The target is a DUF4160 domain-containing protein from Gammaproteobacteria.

Target sequence: MPEILKKLLGLKFVMYYLDNDSHNRPHVHVEYGEHRASIAIDDIELLAGYLPAKKLVKAEKYIEQHKSELLNEWNKAVKGVTIKRVN

Starting nanobody binder (numbered sequentially along the chain): QVQLQESGGGLVQAGGSLRLSCAASGRTSSIKTMGWFRQAPGKEREFVAAVLLRNGRTYNADSVKGRFTISRDNAKNTVSLQMNSLKPEDTAVYYCAASNKNWLLESLYNYWGQGTQVTVSS

Here is the predicted structure of the unmutated complex.
Amino acid sequence: MPEILKKLLGLKFVMYYLDNDSHNRPHVHVEYGEHRASIAIDDIELLAGYLPAKKLVKAEKYIEQHKSELLNEWNKAVKGVTIKRVN
Amino acid sequence: QVQLQESGGGLVQAGGSLRLSCAASGRTSSIKTMGWFRQAPGKEREFVAAVLLRNGRTYNADSVKGRFTISRDNAKNTVSLQMNSLKPEDTAVYYCAASNKNWLLESLYNYWGQGTQVTVSS
């Protein structure tokens, strides 16, 4: 079940509880309309998916600025602990 | 350590075309993204285009969409920027950049070329 951590100019930053996808790295899912991408939190690498260039850059900036908060919520999510919105 | 060398800049009339090339040397096996940025006098450097080497996906800034095409050589250590329908506002120093990760944000690129001047006269 996804949790919306932040909405920003049409971008949704989402985490899934107990996320066991193939990346094996702390990450956040970013949605923009029909587009979806997975971005690592620790180094901001695009792991999968696609966002238009402007939106990808905005997502990268947001993650860079909120890295510690996002990592904290990631650690909760993989353990099934309720996560909170990130400002 | 990676070194980037741009070539292909110059003077061209509005409506014309130029093709920029960027060759990477050194520890190039770790490069995952290559791209182009540009800086006009008195302005901030801005993203132009990039390609992800893993799958060939390209990204273009809105201002050059439909006019500029980034591509990579089969050797994978060279990228080119085909610039068509050039306008005076495309005048800038164009920089090749490379990164060990898949990203677009300028601050995250690890390696930068010295730049090549493109001047578009009206």

All structures and binding outcomes described here are computed predictions rather than measurements.

## Candidate 1: K32Q/L105E

In simulations of the complex, the K32Q/L105E variant binds far less favorably than the template (the best design so far, here the starting nanobody). Binder K32, in CDR1, forms a salt bridge with target E45. Binder L105, in CDR3, lies against helical target residues E60 and K61, with its backbone hydrogen-bonded to E60. The variant cannot be placed reliably on the target. Losing a charge pair and bringing a carboxylate near E60 are both plausible causes.

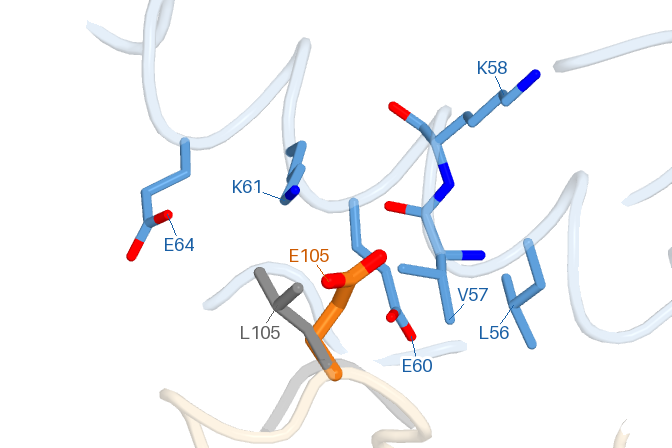
L105E is overlaid on the earlier design's pose, with the old side chain in gray, the new one in orange, and target residues including E60, K61 and E64 in blue. Throughout, dashed lines are the polar contacts of just the one model drawn; the text follows the consensus of the predictions, so the two can differ.

## Candidate 2: L105V/S107N

Variant L105V/S107N has a much lower predicted affinity than the template, and its position on the target is uncertain. Valine is shorter than leucine and branches next to the backbone, so it may fail to cover target E60 and K61. Asparagine adds bulk where binder S107 only grazes target E64. The two effects cannot be separated.

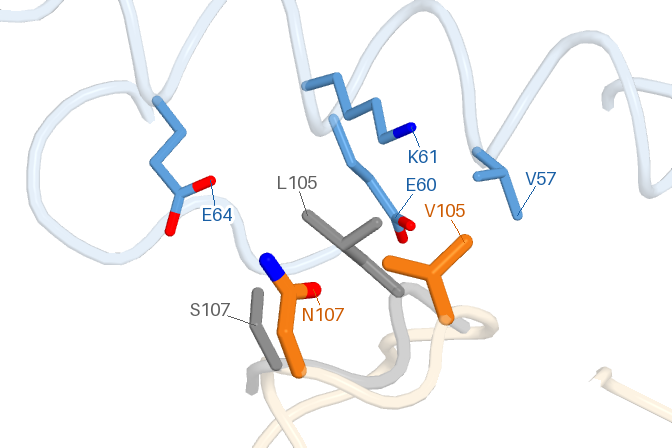
L105V/S107N is overlaid on the earlier design's pose beside target V57, E60, K61 and E64.

## Candidate 3: R54T/Y59E

With R54T/Y59E, predicted binding suffers greatly. Both positions are in CDR2, where binder R54 hydrogen-bonds to the backbone of target L46 and binder Y59 rests against target Y50, A53 and L56. No dependable model of the complex results. Threonine lacks arginine's reach, and glutamate puts a charge on a largely nonpolar patch that probably suits an aromatic ring better.

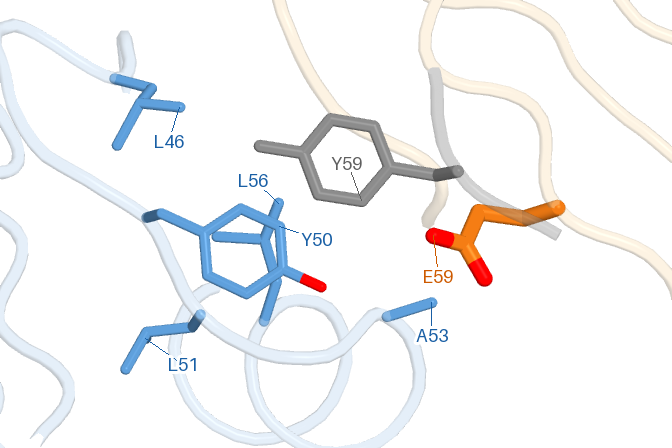
Y59E is shown with target residues including Y50, A53 and L56.

## Candidate 4: L104M/L105R

The L104M/L105R variant is modelled to bind far less favorably than the template. Binder L104 sits against A53, L56 and V57 of the target helix and, like binder L105, makes a backbone hydrogen bond to target E60. Arginine could in principle pair with E60, but the variant finds no convincing orientation. Two long, flexible side chains may fit the helix less well than the compact leucines.

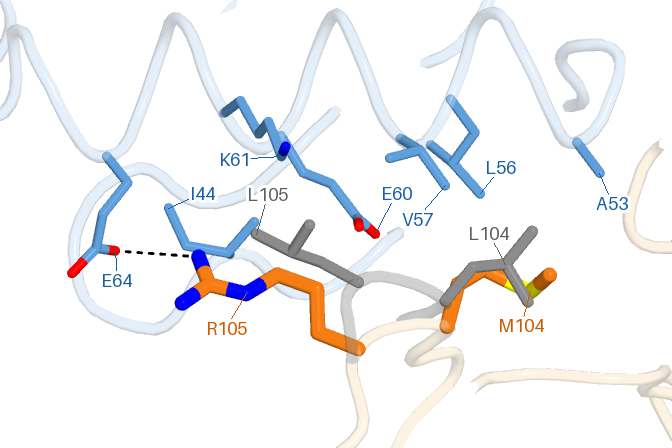
L104M/L105R is shown with target residues including A53, L56, V57, E60 and K61.

## Candidate 5: R54Q/Y59L

Variant R54Q/Y59L falls far below the template in computed affinity, with no trustworthy binding geometry. Glutamine can still donate a hydrogen bond, and leucine keeps binder position 59 hydrophobic. Greasiness alone may be insufficient at target Y50, A53 and L56, although the loss of binder R54, which reaches the target L46 backbone, could also contribute.

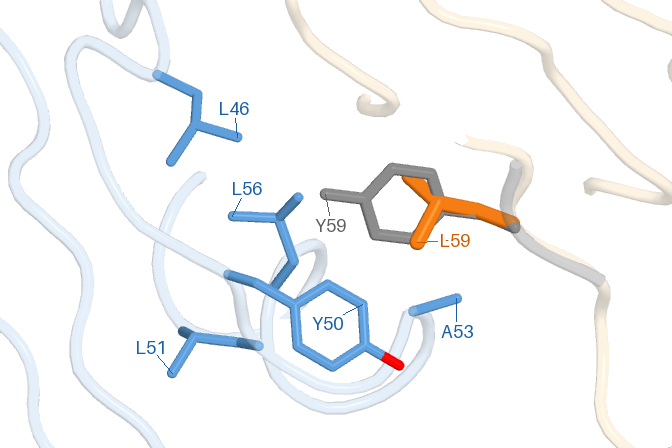
Y59L is shown with target L46, Y50, L51, A53 and L56.

## Candidate 6: N55L/N100L

For N55L/N100L, predicted binding improves. Neither binder position 55 in CDR2 nor 100 in CDR3 touches the target consistently, before or after mutation, and a hydrogen bond from binder N102 to target E45 is lost. The contacts therefore do not explain the gain, which might arise from the conformation of the loops. Both mutations enter the template.

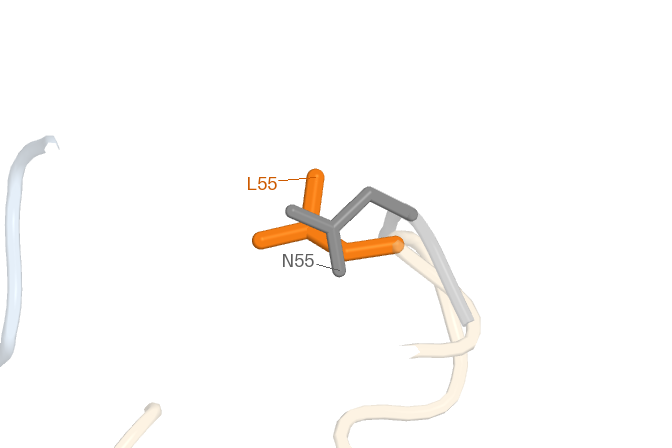
N55L is shown with no target residue close enough to be drawn.

## Candidate 7: K32H/N102Y

In simulations, the K32H/N102Y variant binds much less favorably than the new template, and its placement is unresolved. Histidine is mostly neutral and a poor substitute for binder K32 in the salt bridge with target E45. Binder N102, in CDR3, lies against E45 and makes backbone hydrogen bonds to target E45 and L46. A tyrosine ring might crowd this close approach.

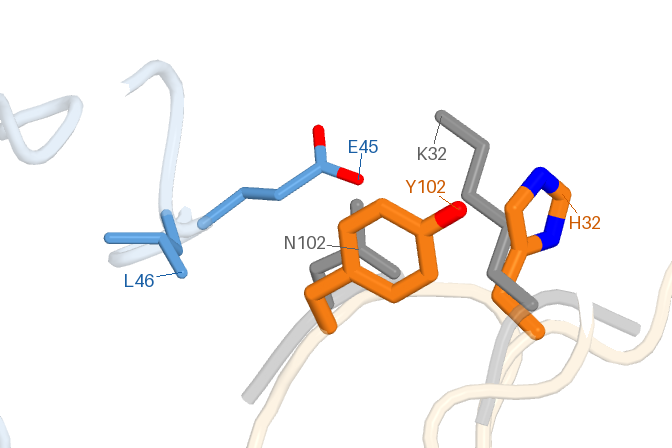
K32H/N102Y is shown with target E45 and L46.

## Candidate 8: L104I/S107D

Variant L104I/S107D has a far lower predicted affinity than the template and yields no reliable complex. Isoleucine matches leucine in size, but its branching may fit poorly against target A53, L56 and V57. In this template, binder S107 hydrogen-bonds to target E64. Aspartate would replace that hydroxyl with a charge likely to repel the glutamate.

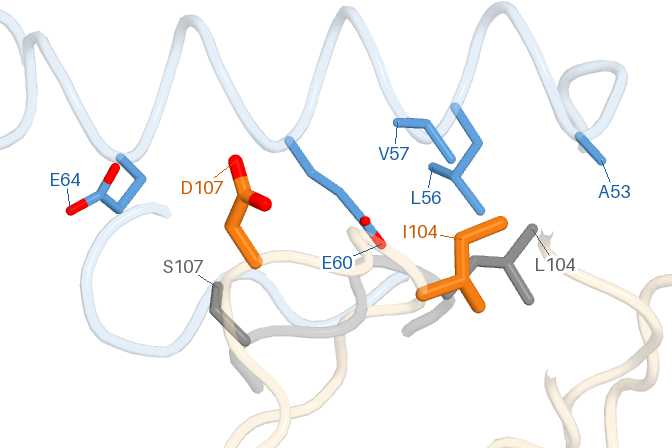
L104I/S107D is shown with target A53, L56, V57, E60 and E64.

## Candidate 9: R57T/N102D

With R57T/N102D, computed binding suffers, though a complex still forms. In CDR2, binder T57 keeps the contact with target Y50 but loses arginine's hydrogen bond to the target G49 backbone. Binder D102 retains the backbone hydrogen bonds while placing a negative charge next to target E45. A salt bridge from binder K101 to E45 also disappears, as does the bond from binder S107 to target E64. Repulsion at E45 is a reasonable explanation, though R57T may contribute.

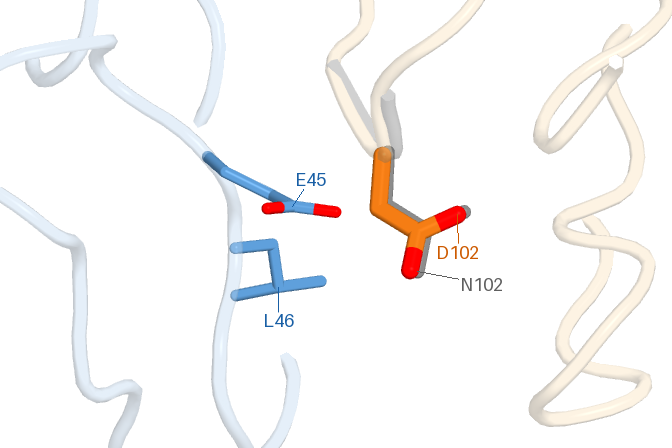
N102D is shown with target E45 and L46.

## Candidate 10: L52W/L105M

The L52W/L105M variant is predicted to bind far less favorably than the template, without a well-defined orientation. Binder L52, in CDR2, only brushes target L46, and tryptophan may be too large for the gap. Methionine keeps binder position 105 nonpolar but changes the shape presented to target E60 and K61. Either mutation could be responsible.

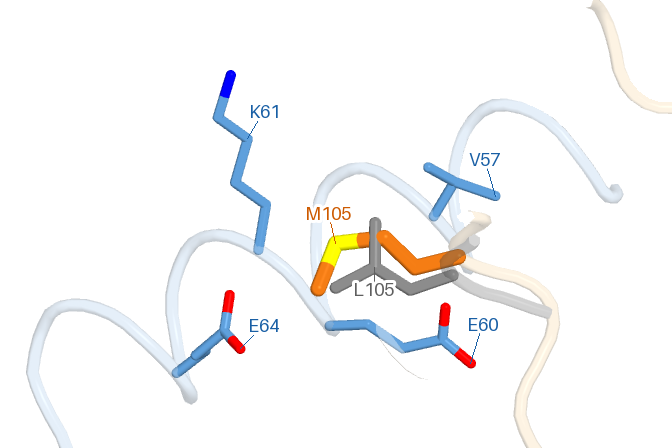
L105M is shown with target V57, E60, K61 and E64.

## Candidate 11: Y59K/S107D

Variant Y59K/S107D shows a much lower modelled affinity than the template, and no credible arrangement of the two proteins emerges. Lysine removes the binder ring that covers target Y50, A53 and L56, while aspartate again faces target E64. Acidic, aliphatic and basic replacements of binder Y59 have now all accompanied large predicted losses, suggesting that the ring matters, although none is tested alone.

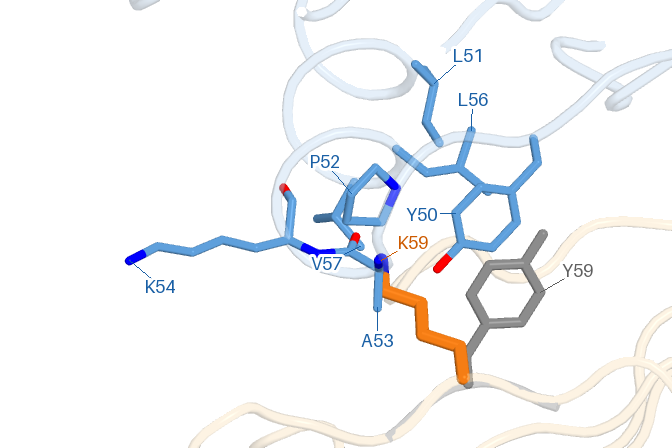
Y59K is overlaid on the earlier design's pose among target residues including Y50, A53, K54 and L56.

## Candidate 12: R57T/E106L

In the case of R57T/E106L, predicted binding suffers severely, and the binder cannot be positioned with confidence. The template's R57 contacts target G49 and Y50, whereas its E106, in CDR3, has no persistent target partner. Because R57T still allows a complex in candidate 9, suspicion falls on E106L or the combination. The contacts do not reveal why position 106 would matter.

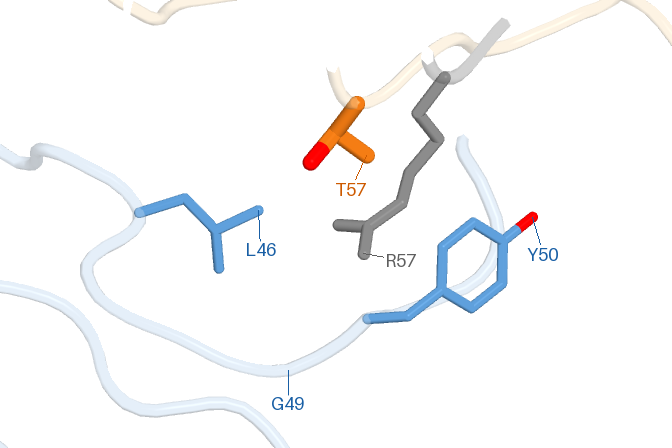
R57T is shown with target L46, G49 and Y50.

## Candidate 13: N102R/L105I

In simulations, the N102R/L105I variant binds far less favorably than the template and has no dependable bound structure. Arginine might complement target E45, but its bulk could disturb the backbone pairing of binder position 102 with target L46. Isoleucine alters the branching against target E60 and K61. Even conservative replacements of binder L105 thus coincide with large predicted losses, always alongside a second mutation.

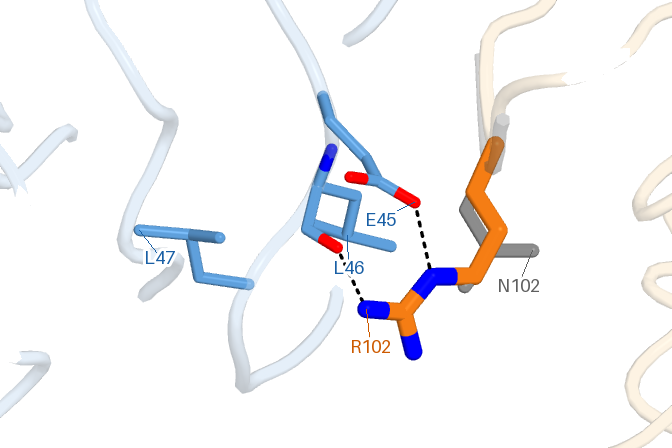
N102R is shown with target E45, L46 and L47.

## Candidate 14: L52F/R54S

Variant L52F/R54S has a higher predicted affinity than the template. Binder F52 sits firmly against target L46, which leucine hardly reached. Binder R54 has no lasting target contact in this template, and serine makes none either. Better nonpolar packing by phenylalanine, a smaller ring than tryptophan, is the likelier source of the gain, though it is not isolated. Both mutations are carried forward.

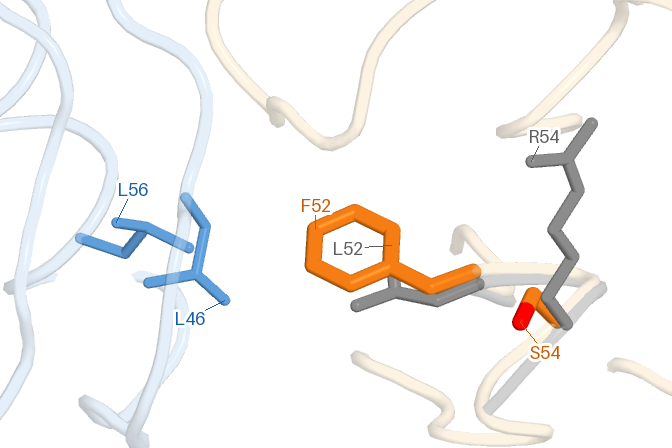
L52F/R54S is shown with target L46 and L56.

## Candidate 15: R57T/N102L

With R57T/N102L, modelled binding improves. Binder T57 again keeps target Y50 and gives up the bond to target G49. Binder L102 preserves the backbone hydrogen bonds to target E45 and L46 and adds side-chain contact with E45, while binder F52 now also reaches target L56. Candidate 9 shares R57T, so the contrast suggests that a neutral residue suits position 102 better than an acid, although the templates differ. Both mutations join the template.

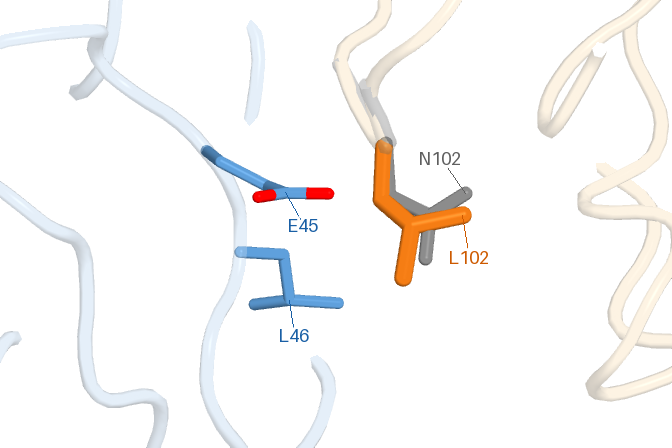
N102L is shown with target E45 and L46.

## Candidate 16: T57R/W103R

The T57R/W103R variant is computed to bind more favorably than the template. Restoring binder R57 recovers the hydrogen bond to the target G49 backbone. In CDR3, binder W103 rests on target D43, whereas R103 hydrogen-bonds to the D43 backbone and lies against target I44. Binder K101 gains packing with D43, and binder L105 extends to target E64. Arginine plausibly suits this acidic loop, but either mutation could supply the gain. This variant becomes the template.

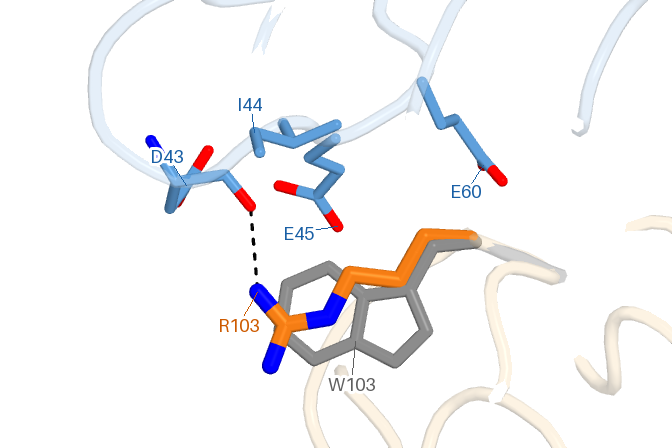
W103R is shown with target D43, I44, E45 and E60.

## Candidate 17: L102N/R103A

Variant L102N/R103A is similar to the template in predicted affinity. Binder N102 makes the same contacts with target E45 and L46 as leucine, consistent with a mainly backbone role. Binder A103 loses the bond to target D43 and only skims target I44 and E60, and binder F52 loses target L56. These losses have little apparent cost, which argues against R103 being essential. The template is retained.

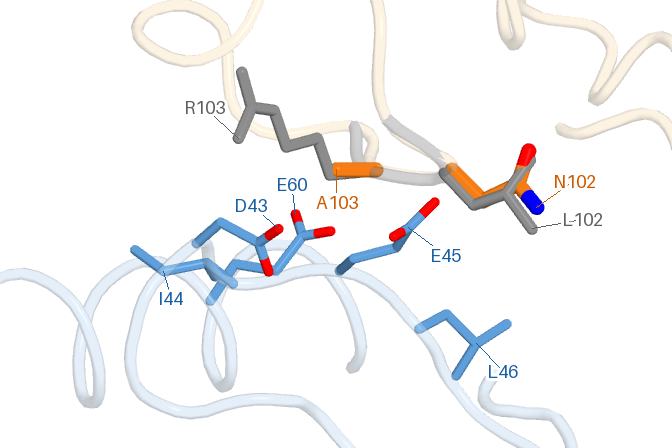
L102N/R103A is shown with target D43, I44, E45, L46 and E60.

## Candidate 18: K101R/R103A

For K101R/R103A, predicted binding is essentially unaffected. In CDR3, binder R101 reproduces lysine's salt bridge with target D43 and its packing against target D43 and E45. Alanine at binder position 103 again gives up the bond to the D43 backbone, and binder F52 again parts from target L56. The side chain at 103 appears dispensable in this setting, and the template stays unchanged.

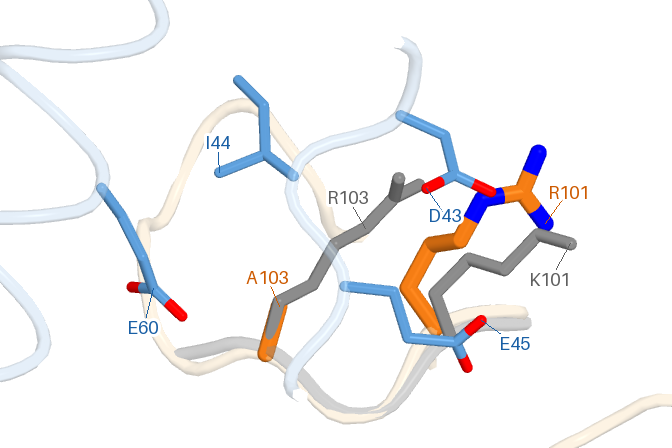
K101R/R103A is shown with target D43, I44, E45 and E60.

## Candidate 19: K101R/N110D

In simulations, the K101R/N110D variant binds about as favorably as the template. Binder R101 again pairs with target D43, suggesting that either basic residue serves. Binder position 110, in CDR3, makes no regular target contact as asparagine or aspartate. Binder L102 loses its packing on target E45, and binder L105 its contact with target E64, with no evident penalty. Neither mutation is kept.

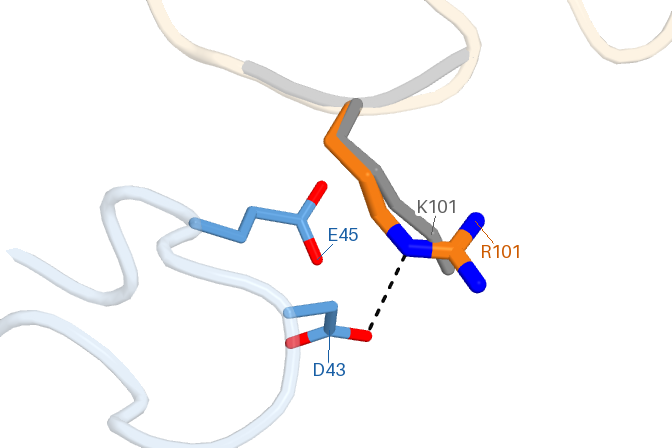
K101R is shown with target D43 and E45.

## Final design and target preferences

The best design overall is candidate 16, which differs from the start by L52F/R54S/N55L/N100L/N102L/W103R. It is predicted to bind far more favorably than the starting nanobody, with a confidently modelled interface.

Final sequence: QVQLQESGGGLVQAGGSLRLSCAASGRTSSIKTMGWFRQAPGKEREFVAAVFLSLGRTYNADSVKGRFTISRDNAKNTVSLQMNSLKPEDTAVYYCAASLKLRLLESLYNYWGQGTQVTVSS

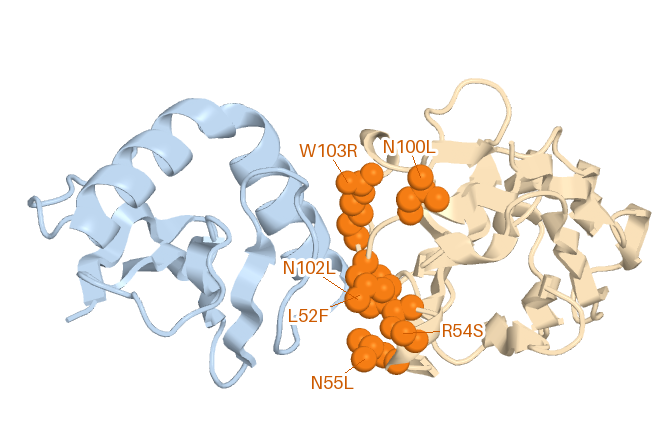
The whole final complex is shown with the target in pale blue, the binder in pale orange, and side chains that differ from the start as orange spheres.

The predictions favor a binder that combines close nonpolar packing with positive charge at the target's acidic loop, although the paired mutations leave each position's role an inference. Along the target helix, they favor leucine at binder 104 against target A53, L56 and V57, and leucine at binder 105 against target E60, K61 and E64, with both backbones bonded to E60. Binder S107 adds a small hydrogen-bond donor for E64, and binder L108 covers target I44. In CDR2, aromatic side chains are preferred: F52 on target L46 and L56, and Y59 on target Y50, A53 and L56. Binder R57 contacts target G49 and Y50, though threonine can be accommodated there.

At the acidic loop, the models favor binder K32 opposite target E45 and lysine or arginine at binder 101 opposite target D43. Binder 102 is best served by a neutral, medium-sized residue, leucine or asparagine, that preserves backbone pairing with target L46. Binder 103 accepts arginine or alanine.

The predictions argue against acidic side chains beside target E45, E60 or E64, very bulky residues at binder 52 or 102, and replacing binder K32, Y59, L104 or L105, even conservatively. Binder E106 is also best left in place, despite having no consistent contact with the target.